# Side-chain replacements in an antibody Fv against a fungal EthD protein

The target is an EthD domain-containing protein from Verruconis gallopava.

Target sequence: MTVTVTVLYPPGKFDLDYYLNKHIPLVAKVWGPKGMKDWRVVKNGPGPDGADAPYQIACVITFDSAESLQAALTDPGSKEVFEDPKNYTDEVSRKAIFLAGETVASG

Starting Fv, with heavy chain (HC) and light chain (LC) each numbered sequentially: VH: EVKLVESGGGLVKPGGSLKLSCAASGFTFFLLYMSWVRQSPEKRLEWVAEVLFFLNSKYYPDTVTGRFTISRDNAKNILYLEMSSLRSEDTAMYYCTRFFLRPNEFILTSYWGQGTLVTVSA VL: DILLTQSPASLSASVGETVTITCRASENIKDGVAWYQQKQGKSPQLLVYNDDDLSEGVPSRFSGSGSDTQFSLKINTLQPEDFGTYYCQHHRHYPRTFGGGTKLEIK

Nobody has measured binding here, so every structure and outcome below is a computed prediction.

## 1. HC Y33S/L52F/F54P/L101F

HC Tyr33 grazes target Gln70, and HC Leu52 rests on Ala66 and Gln70. HC Phe54 covers target Leu69 and Ala100, while HC Leu101 meets Phe82.

Applied to the starting binder, these replacements are predicted to be detrimental to binding. No reliable pose emerges, and the blame can't be divided among them.

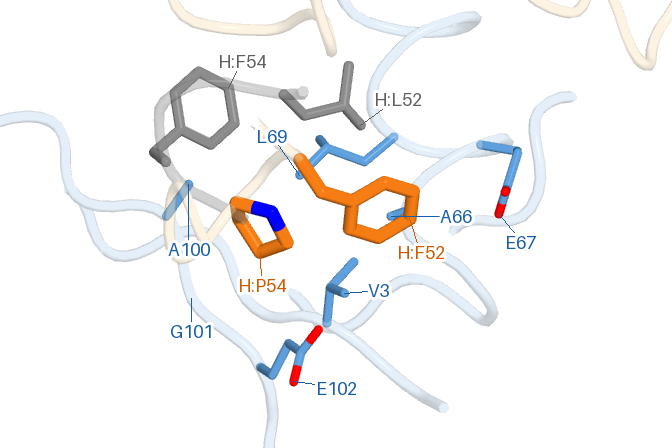
HC F54P and L52F near target Ala66, Leu69 and Ala100, with old side chains gray, new ones orange and target residues blue. These views use one predicted model apiece and draw its polar contacts as dashes; the text goes by what most predictions agree on, which may be fewer bonds.

## 2. HC L32V/L101Y

HC Leu32 brushes target Leu73 and Thr74, and HC Leu101 lies against Phe82.

The predicted verdict is a loss. The complex is too uncertain to show whether the shorter valine or the bulkier tyrosine is responsible.

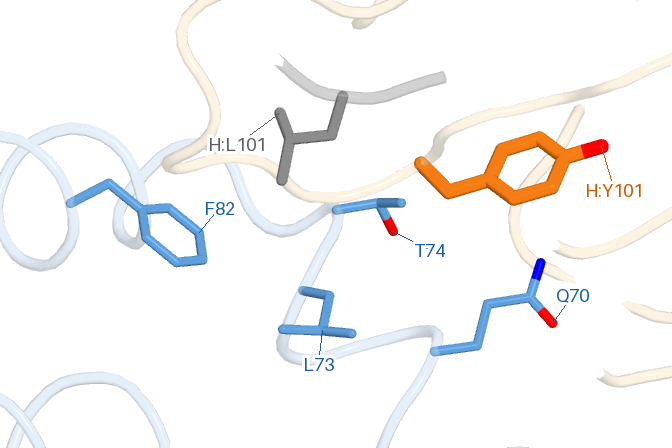
HC L101Y, overlaid on the baseline pose, with target Leu73, Thr74 and Phe82.

## 3. HC L55I/L101F with LC R92N/Y94Q

HC Leu55 contacts target Val3, Ala66 and Gly101, and HC Leu101 contacts Phe82. LC Arg92 skims target Thr74 through Pro76, while LC Tyr94 hydrogen-bonds to Gln70.

As far as predicted binding goes, this set is detrimental. Its placement is unresolved, so no single contact explains the decline.

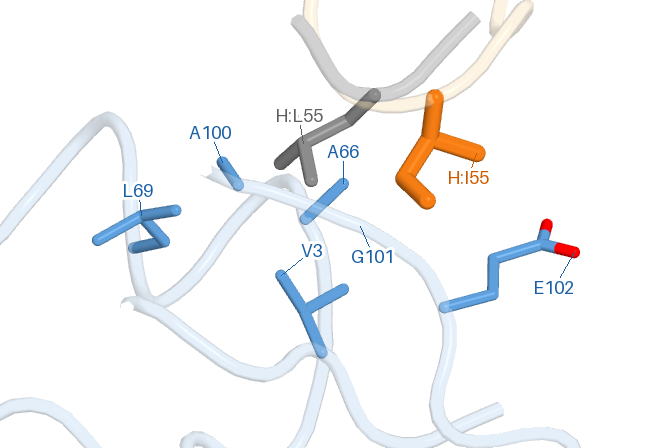
HC L55I with target Val3, Ala66, Leu69 and Gly101.

## 4. HC Y33F/Y59R/L101N/F106W

HC Tyr33 just reaches target Gln70, and HC Tyr59 leans on Glu67. HC Leu101 and Phe106 share target Phe82, with the latter also covering Ser78 and Lys79.

Should the binder carry these replacements, its affinity is expected to fall. There is no dependable pose. Polar asparagine may suit target Phe82 poorly, but it isn't tested alone.

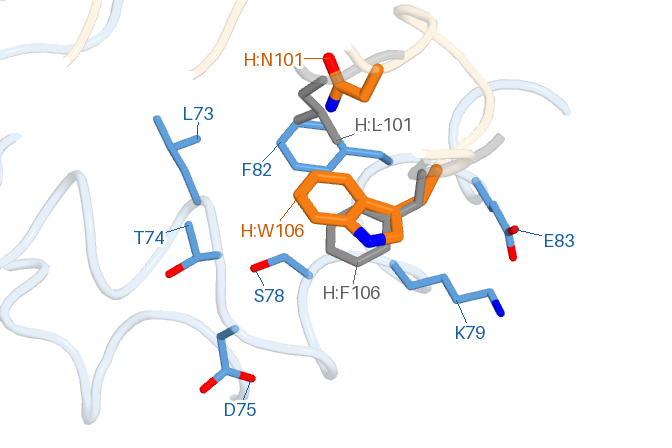
HC F106W and L101N with target Ser78, Lys79 and Phe82.

## 5. HC F106Y

HC Phe106, in CDR-H3, sits against target Ser78, Lys79 and Phe82.

Per the model, F106Y probably boosts affinity, and it becomes the baseline. Tyrosine keeps that packing and hydrogen-bonds to the backbone of target Leu73 and Asp75. The likely advantage is a hydroxyl added without sacrificing the ring. LC Asp53 also gains a salt bridge to target Lys79, and LC Arg92 a hydrogen bond to the Thr74 backbone.

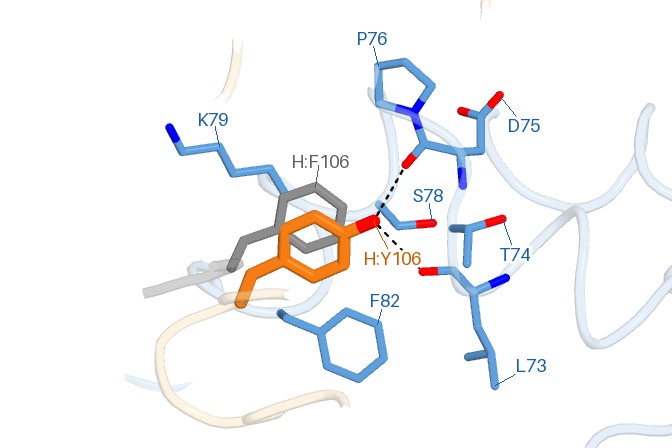
HC F106Y with target Leu73, Asp75, Lys79 and Phe82.

## 6. HC L32V

In this baseline, HC Leu32 of CDR-H1 packs against target Leu73.

Applied alone, L32V is predicted to be strongly detrimental, leaving no credible pose. Valine is shorter and branches nearer the backbone, so it may fall short of the target helix or distort its own loop.

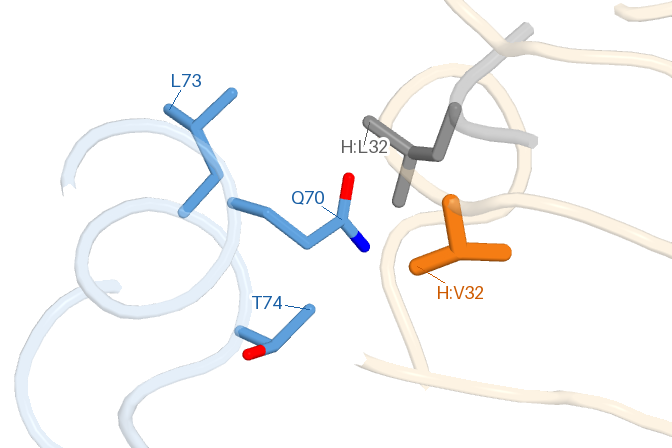
HC L32V with target Gln70, Leu73 and Thr74.

## 7. HC L52F/L101G/P103L/Y106S

HC Leu52 touches target Ala66. HC Leu101, Pro103 and Tyr106 all gather around target Phe82, with the proline also reaching Phe98 and the tyrosine making its backbone hydrogen bonds.

The computed verdict is a large loss, with no trustworthy pose. Glycine and serine plausibly strip away the nonpolar cover for target Phe82, though neither replacement is isolated.

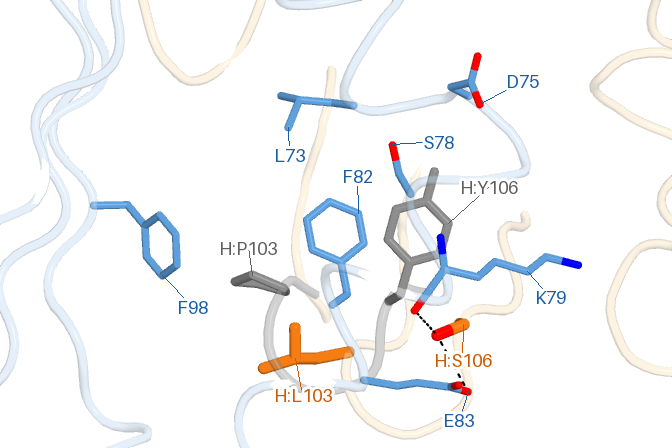
HC Y106S and P103L with target Lys79, Phe82 and Phe98.

## 8. HC Y33V/F54I/S57H/Y106W

HC Tyr33 rests on target Gln70, HC Phe54 rests on Ala100, and HC Ser57 grazes Ala66. HC Tyr106 still bonds to the target backbone at Leu73 and Asp75.

For predicted binding, this combination is very detrimental, and the docking is uncertain. Tryptophan lacks tyrosine's hydroxyl and needs more room, but the other replacements could matter as much.

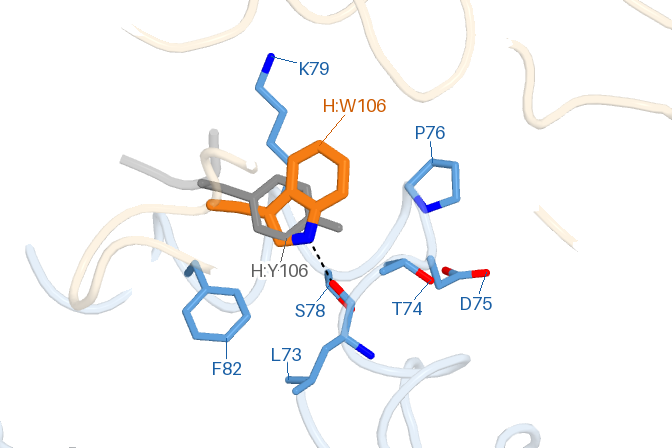
HC Y106W with target Leu73, Asp75, Lys79 and Phe82.

## 9. HC F30S/Y33T/R102K/L108W

HC Phe30 spans target Leu73, Phe98 and Ala100. HC Tyr33 meets target Gln70 and HC Leu108 meets Thr74, while HC Arg102 has no stable partner.

With these replacements, affinity is expected to fall sharply. Two rings go and a bulky one arrives elsewhere, but without a settled pose the cause stays open.

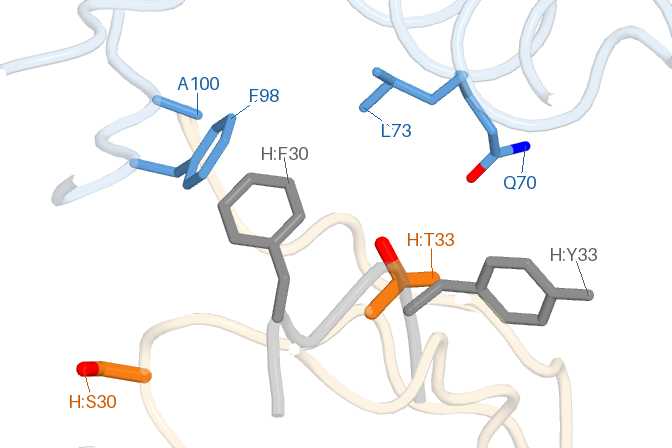
HC F30S and Y33T, overlaid on the baseline pose, with target Gln70, Leu73, Phe98 and Ala100.

## 10. HC F54P/N104F

HC Phe54 lies on target Ala100, and HC Asn104 hydrogen-bonds to the Arg94 backbone.

Per the model, this pair probably raises affinity, and it is carried forward. HC Pro54 contacts target Ala100 and Gly101, while HC Phe104 spreads over Pro85, Arg94, Ala96 and Phe98. HC Ser57 also gains a hydrogen bond to target Glu67. Burying a ring on a largely nonpolar patch may outweigh asparagine's lost bond, although the two replacements share the credit.

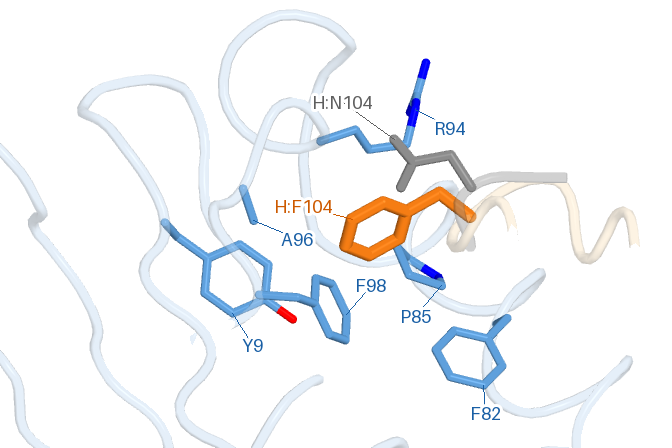
HC N104F with target Pro85, Arg94, Ala96 and Phe98.

## 11. LC G32Y/R92Y

LC Gly32 makes no lasting target contact, whereas LC Arg92 hydrogen-bonds to the backbone of target Thr74.

Applied to the baseline, the pair is predicted to hurt binding. LC Tyr32 bonds to target Lys34 and Asp75, but LC Tyr92 finds no steady partner. The new bonds apparently don't repay the lost one.

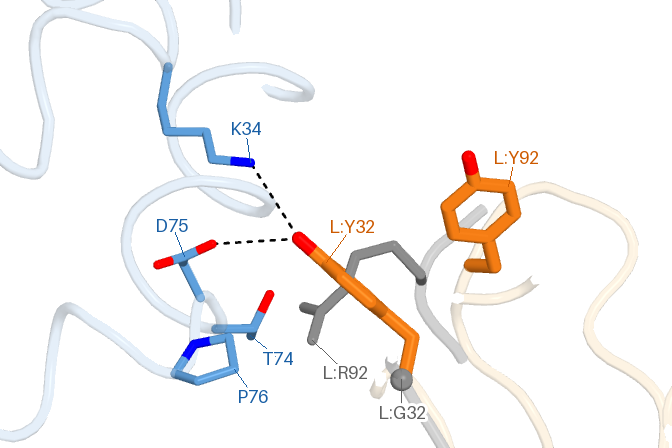
LC G32Y and R92Y with target Lys34, Thr74 and Asp75.

## 12. HC F29K/F30D/L52F/F53V

HC Phe29 has no consistent contact, and HC Phe53 only brushes target Ala100. HC Phe30 covers target Leu73, Phe98 and Ala100, and HC Leu52 covers Ala66, Glu67 and Gln70.

The predicted verdict is a large gain, making this the baseline. HC Phe52 now lies along the target helix at Leu69, Gln70 and Leu73. HC Lys29 grazes target Arg94, while HC Asp30 and Val53 have no steady contacts. HC Tyr33 gains a hydrogen bond to target Gln70, and HC Leu55 takes over Ala100 and Gly101 from HC Pro54.

HC Phe52 may be filling space around target Leu73, which HC residues 30 and 32 no longer touch. L52F also appears in losing designs 1 and 7, so any benefit seems to depend on its neighbors.

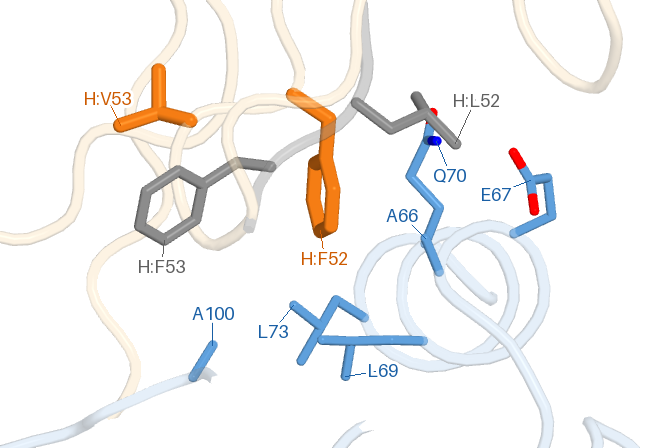
HC L52F and F53V with target Leu69, Gln70, Leu73 and Ala100.

## 13. LC G32Y

LC Gly32, in CDR-L1, still has no steady contact with the target.

As far as modelled binding goes, G32Y alone is detrimental. The tyrosine bonds to target Lys34 and Asp75 and packs against Asp75 and Pro76. However, LC Arg92 loses its hydrogen bonds to target Thr74, and LC Lys30 ends up near the similarly charged target Lys34. The added bulk probably disturbs more than it contributes.

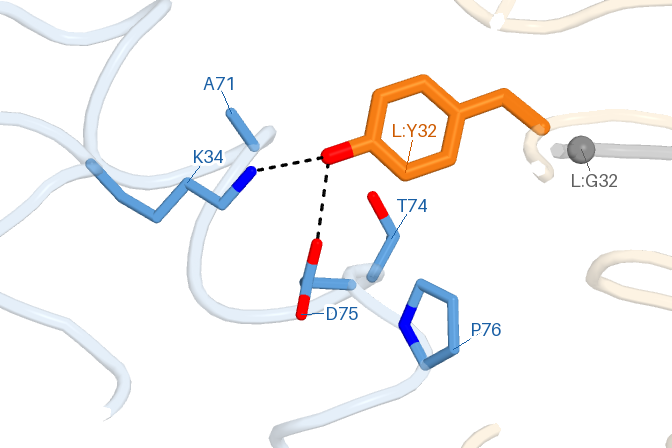
LC G32Y with target Lys34, Thr74, Asp75 and Pro76.

## 14. LC D53F

LC Asp53, in CDR-L2, forms a salt bridge with target Lys79.

Should the binder carry D53F, its affinity is expected to drop. The ring packs against target Lys79 but can't balance its charge, the likeliest cost. LC Asp31 also comes close to the acidic target Asp75, and HC Tyr106 loses contact with Glu83.

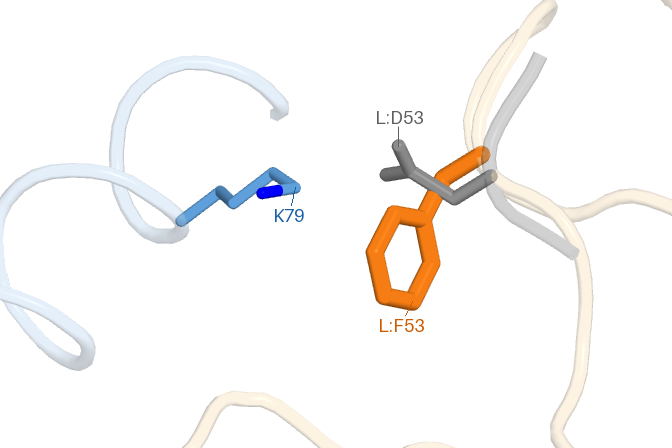
LC D53F with target Lys79.

## 15. LC D53F/Y94F

LC Asp53 pairs with target Lys79, and LC Tyr94 both packs against and hydrogen-bonds to Gln70.

Per the model, this pair probably lowers affinity a great deal. LC Phe53 rests on target Pro76 and LC Phe94 on Glu67 and Gln70, without either original polar interaction. HC Tyr33 and Tyr59 also lose their bonds to target Gln70 and Glu67, respectively. The decline exceeds that of D53F alone, suggesting that the LC Tyr94 hydroxyl supports a wider network.

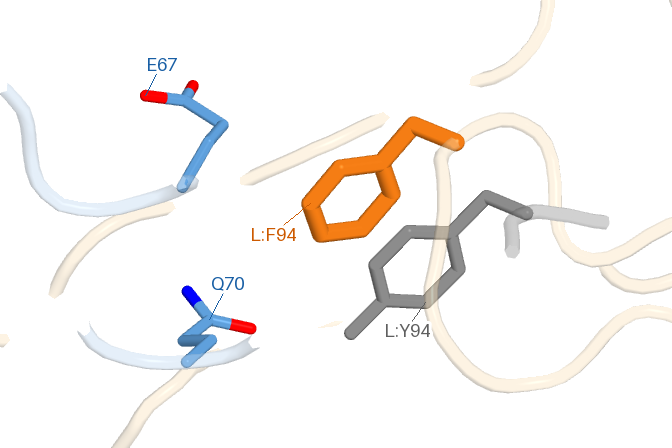
LC Y94F with target Glu67 and Gln70.

## 16. LC G32Y/D53F

LC Gly32 has no regular partner, while LC Asp53 holds target Lys79 by its charge.

Applied together, these replacements are predicted to be severely detrimental. LC Tyr32 bonds to target Lys34, but LC Phe53 has no stable contact and LC Arg92 lets go of Thr74. The costs seen separately appear to accumulate.

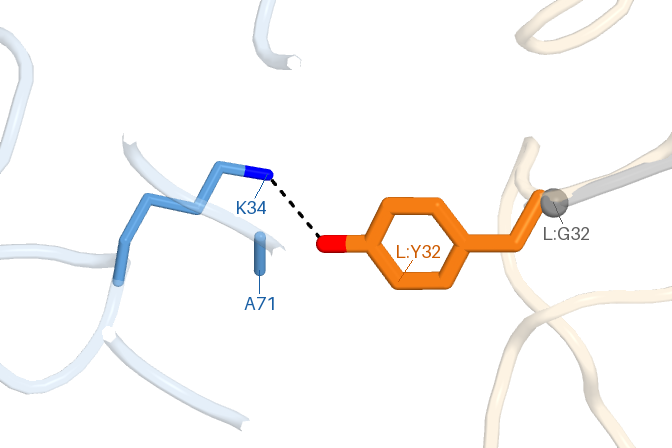
LC G32Y, with the baseline binder overlaid on the new pose, beside target Lys34 and Ala71.

## What the predictions favor

The best overall is design 12, with a confidently modelled interface and far better predicted binding than the start. It carries HC F29K/F30D/L52F/F53V/F54P/N104F/F106Y and an unchanged LC.

Final sequence: VH: EVKLVESGGGLVKPGGSLKLSCAASGFTKDLLYMSWVRQSPEKRLEWVAEVFVPLNSKYYPDTVTGRFTISRDNAKNILYLEMSSLRSEDTAMYYCTRFFLRPFEYILTSYWGQGTLVTVSA VL: DILLTQSPASLSASVGETVTITCRASENIKDGVAWYQQKQGKSPQLLVYNDDDLSEGVPSRFSGSGSDTQFSLKINTLQPEDFGTYYCQHHRHYPRTFGGGTKLEIK

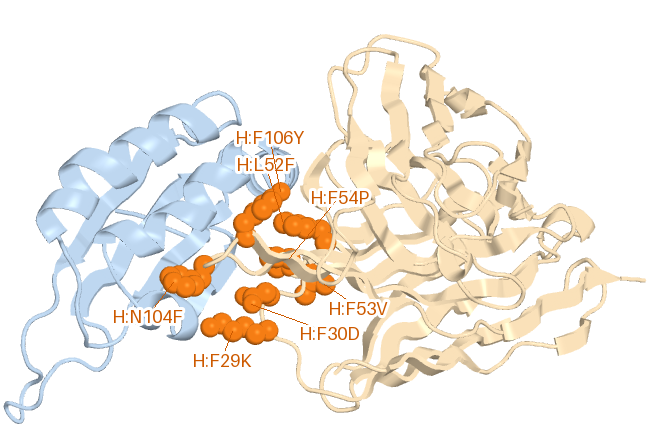
The final complex, with the target pale blue, the binder pale orange and side chains that differ from the start as orange spheres.

The predictions favor nonpolar packing on two target patches. On one, aromatic HC Phe52 covers Leu69 and Leu73, while aliphatic HC Leu55 reaches Val3, Ala66, Ala100 and Gly101. On the other, HC Leu101, Pro103 and Tyr106 surround Phe82, with HC Phe104 on Pro85 and Ser93. Tyrosine is preferred to phenylalanine at HC 106, although its backbone hydrogen bonds are not retained in the final model.

The target's polar groups call for matching partners. HC Tyr33, HC Tyr59 and LC Tyr94 hydrogen-bond to target Gln70, with HC Tyr59 also bonding to Glu67. LC Asn50 and Arg92 bond to target Thr74. Acidic LC Asp53 and HC Glu105 pair with target Lys79 and Arg94, respectively.

The models argue against tyrosine's bulk at LC 32 and against phenylalanine at LC 53 or, alongside it, LC 94. Valine at HC 32 does poorly on the earlier baselines, as does every design that replaces HC Leu101, though that position is never changed alone. Above all, they disfavor adding a new contact at the expense of an established polar one on the LC side.